# Side-chain swaps in a nanobody against a bacterial endonuclease

The target is an endonuclease from the Terrabacteria group.

Target sequence: MATVYLLHFARPISDAHTTQHYLGSTADLEKRLHQHQTGQSQARLPTVAHDLGIEMILARTWRGGHDLERRLKNRHEGKRLCPICNPRALARAGAQEK

Starting nanobody, numbered sequentially along the chain: QVQLVESGGGSVQAGGSLRLSCAASGNTDSILAMGWFRQAPGKEREGVAALATVSGRAYYADSVKGRFTVSLDNAKNTVYLQMNSLKPEDTALYYCAAGGVARLTSWYKSRYYDYWGQGTQVTVSA

Folding the sequences together gives this model.
Amino acid sequence: MATVYLLHFARPISDAHTTQHYLGSTADLEKRLHQHQTGQSQARLPTVAHDLGIEMILARTWRGGHDLERRLKNRHEGKRLCPICNPRALARAGAQEK
Amino acid sequence: QVQLVESGGGSVQAGGSLRLSCAASGNTDSILAMGWFRQAPGKEREGVAALATVSGRAYYADSVKGRFTVSLDNAKNTVYLQMNSLKPEDTALYYCAAGGVARLTSWYKSRYYDYWGQGTQVTVSA
């Protein structure tokens, strides 16, 4: 079963953007997080964060695969999903997944 | 709303082993990190080991690598710390901690953990 996960970057990737999140999905979360942490994931935003020394924080997970990842990306900004940026995010998690 | 209860502390001679347990109860679905901290008299609390609960990825302080192993039993919401080759300098009050997010590098900083146990004493005699 795949896992959808949200990374929160401890600070913005650049001075020109407020982007601080990355949504992904994987069948092996431990391996995928290691790839992000070592700059070996080939995903642009986590690779930039790694290269700049910006800490990546696993802020949220969902049980689901690529279809769930796509729906979350299409309907939400990452900051709305993130419990660090939006304290109400987890209070509505069950309602969103129904 | 999470309660943490540690057990397994005690006295042991140098070179010995102990296994600490930390049972989590309450709203445990929100926990993404669990870990162990320790505090010796007159010293600051320091991170010993931590684990990202969904991925199983473990982190260790350099002073305990190769001697201590952290693990999780998801069915019991219990994290363990297996401590081998114990030294007198491992003597401390050991705390279980849990957090709602998992930091990938700053896992050792106590301020990022929301819930704490009351601690269990480990004493290692020469």

All structures and binding effects described here are computed predictions, not laboratory measurements.

## Mutant 1: R57I

The binder's Arg57, in CDR2, becomes an uncharged, branched isoleucine. The starting design, our first incumbent, has no reliable pose, so the arginine's partners are unknown. Predicted affinity falls. The mutant's placement is also uncertain, leaving no contacts to explain the loss.

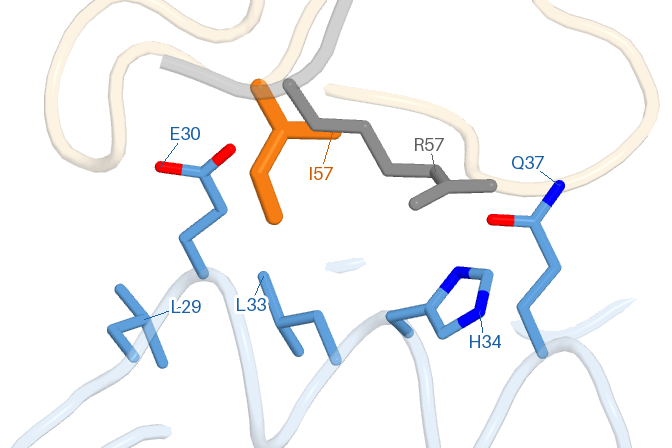
R57I with target Leu29, Glu30, Leu33, His34 and Gln37, showing the old side chain in gray, the new in orange and target residues in blue. Each close-up shows one of several predicted models, with close polar atoms joined by dashes; some don't hold up in repeat predictions, and the text doesn't count them.

## Mutant 2: S55T, R103Q, S106Y

CDR2 gains a methyl group at Ser55, while CDR3 loses the charge of Arg103 and gains a ring at Ser106. The mutant ranks lower than the incumbent. It finds no settled pose, and the three effects cannot be separated.

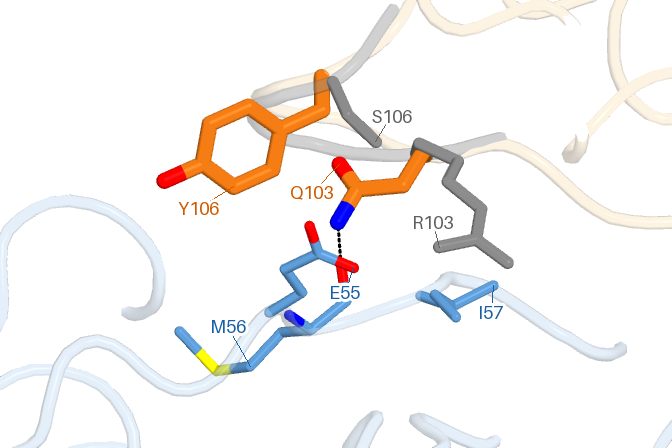
R103Q and S106Y with target Glu55, Met56 and Ile57.

## Mutant 3: V101M

A long, flexible methionine replaces the compact Val101 in CDR3. The swap is predicted to be deleterious. Valine's branching may help restrain the loop, but the modelled complex is too uncertain to confirm this.

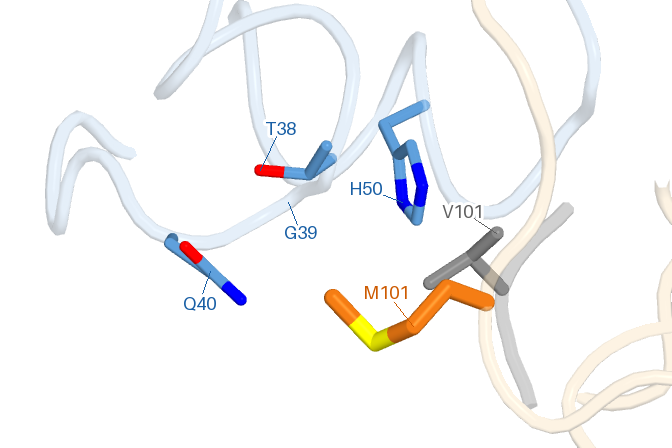
V101M with target Thr38, Gly39, Gln40 and His50, the old binder overlaid on the new pose.

## Mutant 4: L32F, R57Y, L104S

Aromatic rings replace Leu32 in CDR1 and Arg57 in CDR2, and Leu104 in CDR3 shrinks to a polar serine. This mutant is predicted to bind worse. No dependable interface emerges to show which swap matters.

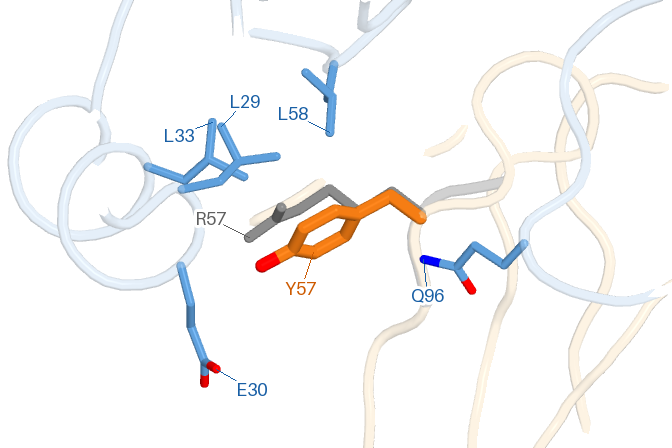
R57Y with target Leu29, Glu30, Leu33, Leu58 and Gln96, the old binder overlaid on the new pose.

## Mutant 5: L104R

The binder's hydrophobic Leu104 becomes a positively charged arginine. Predicted affinity is lower. The position may prefer a nonpolar side chain, although with the pose unresolved this is an inference from chemistry alone.

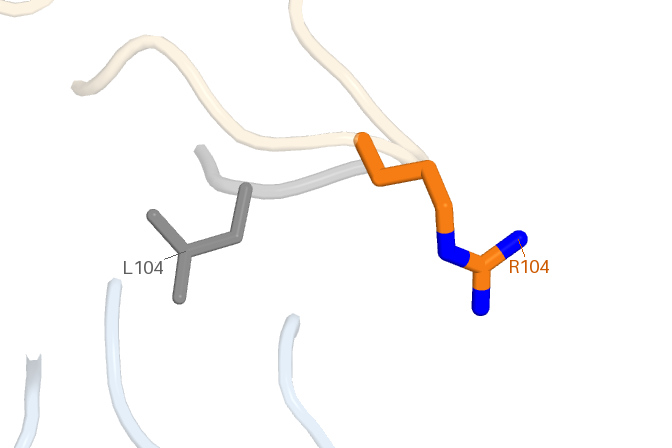
L104R, the old binder overlaid on the new pose, with no target residue near enough to draw.

## Mutant 6: V54H, A102I, S106I

Histidine replaces Val54 in CDR2, and isoleucines add nonpolar bulk at Ala102 and Ser106 in CDR3. The combination ranks lower. A greasier CDR3, at least alongside His54, does not yield a credible docking position.

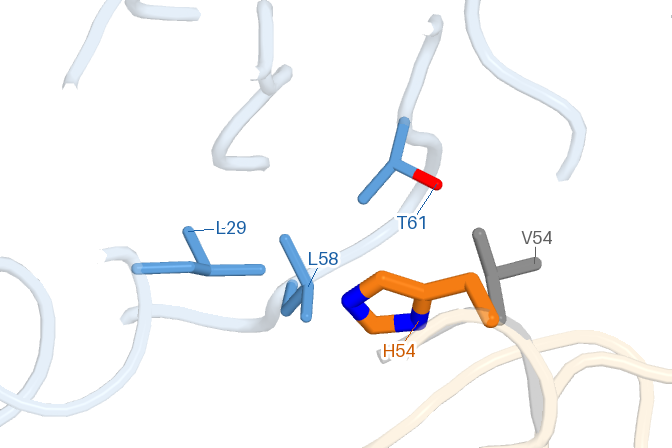
V54H with target Leu29, Leu58 and Thr61, the old binder overlaid on the new pose.

## Mutant 7: L104V

The binder's Leu104 becomes valine, still hydrophobic but one carbon smaller. Predicted affinity falls, and the pose remains doubtful. Together with mutant 5, this suggests that leucine's reach or shape matters as well as its nonpolar character.

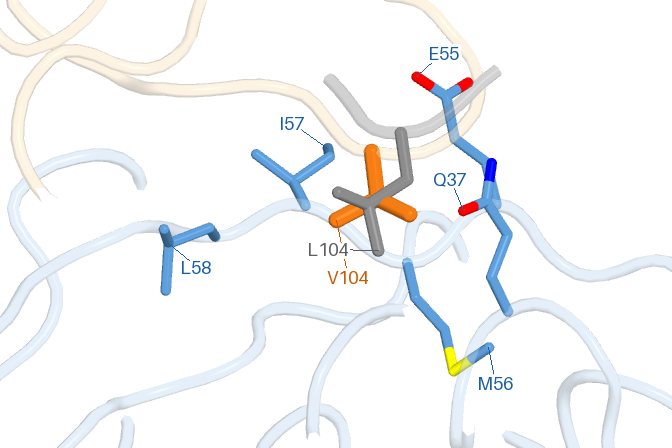
L104V with target Gln37, Glu55, Met56, Ile57 and Leu58.

## Mutant 8: R57K, Y59F, A102E

In CDR2, Arg57 keeps its charge as lysine and Tyr59 loses its hydroxyl, while Ala102 in CDR3 turns acidic. The set is predicted to be deleterious. Reduced hydrogen-bonding capacity in CDR2 or the new charge could be responsible, but there are no trustworthy contacts to consult.

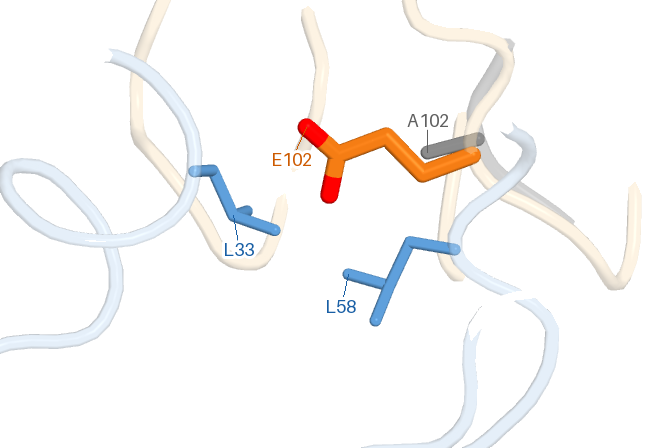
A102E with target Leu33 and Leu58.

## Mutant 9: S55E, R103N, S106G

Swaps at Ser55 and Arg103 make the binder's loops more negative, and glycine at position 106 allows CDR3 more backbone freedom. The mutant is predicted to bind worse. Its placement is ambiguous, and the cause stays open.

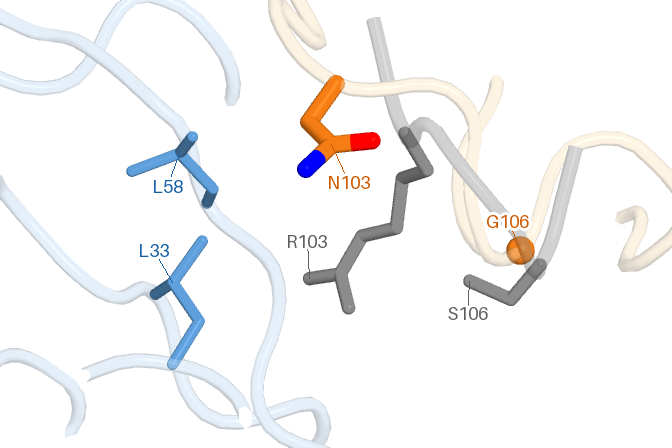
R103N and S106G with target Leu33 and Leu58, the old binder overlaid on the new pose.

## Mutant 10: L32N, V54N, L104S

Each CDR trades a hydrophobic residue (Leu32, Val54 or Leu104) for a small polar one. Predicted affinity is lower. Stripping nonpolar surface may leave less to bury against the target, though no firm pose supports that reading.

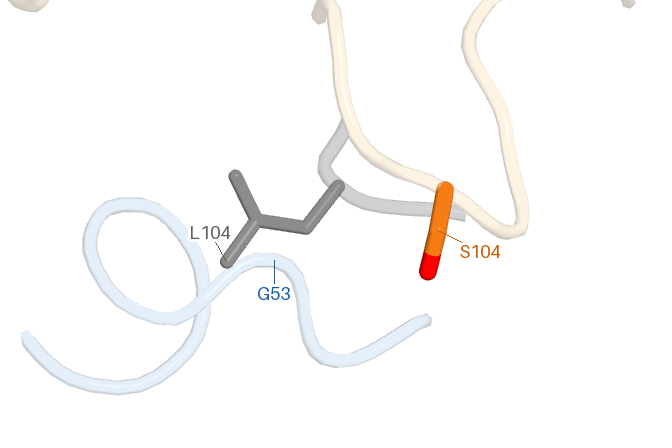
L104S with target Gly53, the old binder overlaid on the new pose.

## Mutant 11: V101L, A102Y, T105G

Within CDR3, Val101 lengthens, Ala102 gains a phenol ring and Thr105 loses its side chain. The mutant ranks lower. With the interface still undefined, no single swap can be blamed.

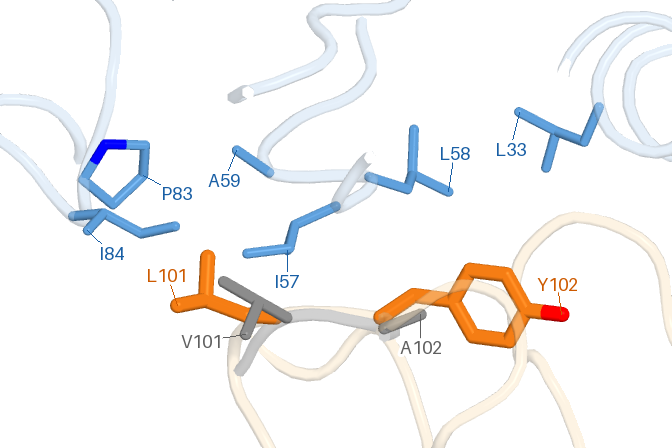
V101L and A102Y with target Leu33, Ile57, Leu58, Ala59, Pro83 and Ile84.

## Mutant 12: L32Y

Leu32 in CDR1 becomes a larger, flatter tyrosine. The swap is predicted to be deleterious. An aliphatic side chain may fit here more easily than a ring, but the pose is too tentative to show why.

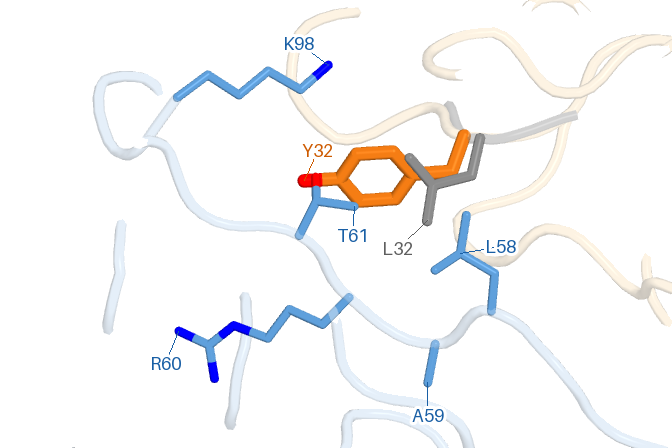
L32Y with target Leu58, Ala59, Arg60, Thr61 and Lys98.

## Mutant 13: L32I, G100A, L104I

The binder's Leu32 and Leu104 become isoleucines, which branch nearer the backbone, and Gly100 in CDR3 gains a methyl group. Predicted affinity falls, so the starting design remains the incumbent. These conservative swaps give no reliable contacts to interpret.

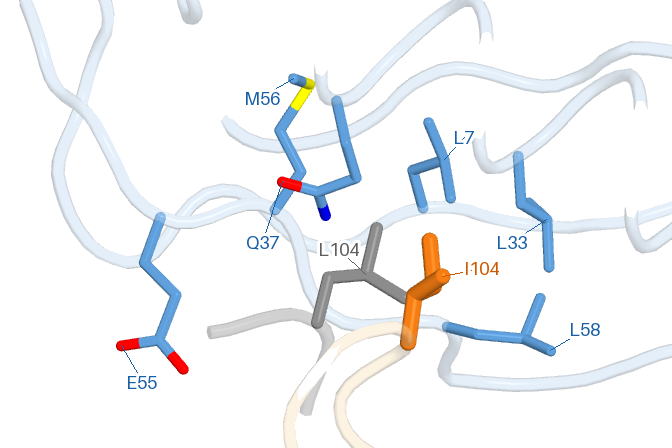
L104I with target Leu7, Leu33, Gln37, Glu55, Met56 and Leu58.

## Mutant 14: A102F

Ala102 in CDR3, which has no assignable partner, becomes phenylalanine. Predicted affinity rises sharply, and this mutant becomes the incumbent.

The complex now has a defined pose, in which the backbone of binder Phe102 hydrogen-bonds to the backbone of Leu58 on a target strand. The single swap earns the credit, yet alanine could make the same bond, so this contact does not fully explain the gain. The ring may favor a CDR3 conformation that lines up with the strand. Isoleucine, glutamate and tyrosine at this position came with other swaps in lower-ranking mutants, so their own effects are unknown.

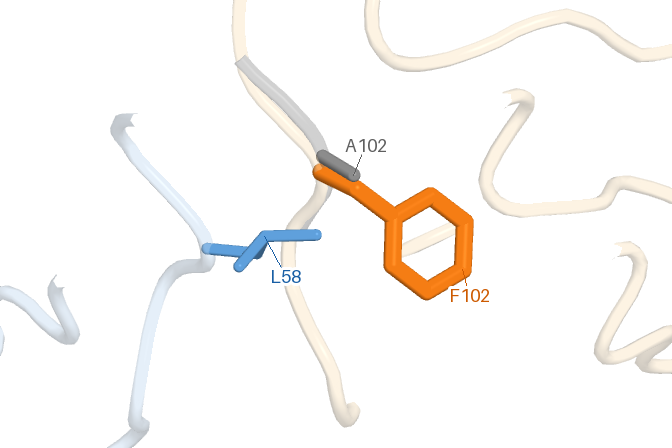
A102F with target Leu58.

## Mutant 15: A52V, R103Y, Y112H

In the incumbent, Ala52 of CDR2 only grazes target Leu33 and Leu58. In CDR3, Arg103 lies against target Glu55 and Ile57 and forms a salt bridge with that glutamate, while Tyr112 has no persistent target contact. The mutant is predicted to bind better, and all three swaps are carried forward.

Binder Val52 now rests against Leu33 on a target helix, plausibly filling space that alanine leaves empty. Tyr103 keeps the packing of Arg103 without the salt bridge, and His112 makes no lasting contact. Binder Leu104 gains a backbone-mediated hydrogen bond with target Glu55 and packs against target Ile57 and Leu58, while binder Thr105 loses a hydrogen bond to Glu55. Closer packing probably outweighs the lost polar contacts, though no swap is tested alone.

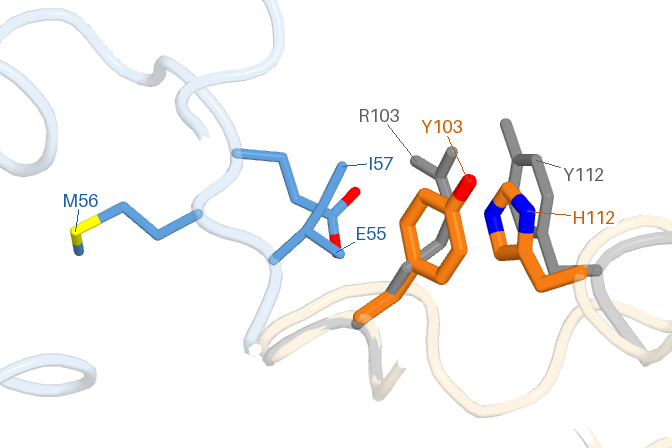
R103Y and Y112H with target Glu55, Met56 and Ile57.

## Mutant 16: V52A, F102Y, Y103R

Two binder residues revert: Val52, which leans on target Leu33, and Tyr103, which lies against target Glu55 and Ile57. Binder Phe102, paired through its backbone with target Leu58, gains a hydroxyl. Predicted affinity is far lower, and the incumbent stays.

Binder Tyr102 keeps the backbone bond and adds packing against target Leu58, while binder Ala52 only brushes Leu33 and Leu58. Target Glu55 regains its salt bridge with binder Arg103 and its hydrogen bond with Thr105. Binder Leu104, however, loses its backbone-mediated bond with Glu55 and its packing against Leu58. Looser contact at positions 52 and 104 likely contributes. Because this drop exceeds the previous gain, the hydroxyl at 102 may also be costly, although its effect is not isolated.

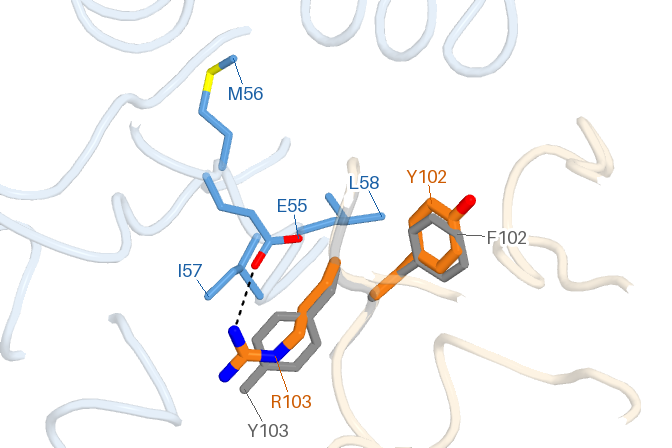
Y103R and F102Y with target Glu55, Met56, Ile57 and Leu58.

## The best design and what the target favors

Mutant 15 is the best overall. It carries A52V, A102F, R103Y and Y112H, ranks far higher than the start and has a confidently predicted interface.

Final sequence: QVQLVESGGGSVQAGGSLRLSCAASGNTDSILAMGWFRQAPGKEREGVAALVTVSGRAYYADSVKGRFTVSLDNAKNTVYLQMNSLKPEDTALYYCAAGGVFYLTSWYKSRHYDYWGQGTQVTVSA

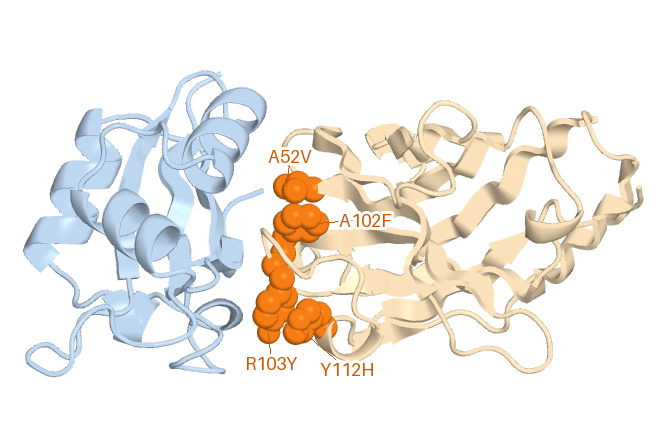
The final complex, with the target pale blue, the binder pale orange and side chains that differ from the start as orange spheres.

The predictions favor a CDR3 that pairs with the target's strand, backbone to backbone: binder Phe102 with target Leu58, and binder Leu104 with target Met56. Phenylalanine at 102 is the best-supported choice. Leu104 also packs against target Gln37 and Met56 through Leu58, and binder Val101 against target Ile57, Ala59 and Ile84. The target's loop residue Glu55 takes hydrogen bonds from binder residues 104 to 106 and packing from Tyr103, with no salt bridge needed.

On the target's helix, the predictions favor small CDR2 side chains for packing: Val52 on target Leu33, and Val54 and Ser55 on target Leu29. Longer hydrogen-bonding residues lie alongside, with binder Arg57 reaching target His34 and Gln37, and binder Tyr59 also reaching Gln37. In CDR1, the aliphatic Leu32 covers target Leu58 through Arg60.

Single swaps argue against isoleucine at binder position 57, methionine at 101, tyrosine at 32, and arginine or valine at 104. Combined swaps suggest, less firmly, that the predictions also disfavor making the hydrophobic loop positions polar or giving up close packing to recover a salt bridge.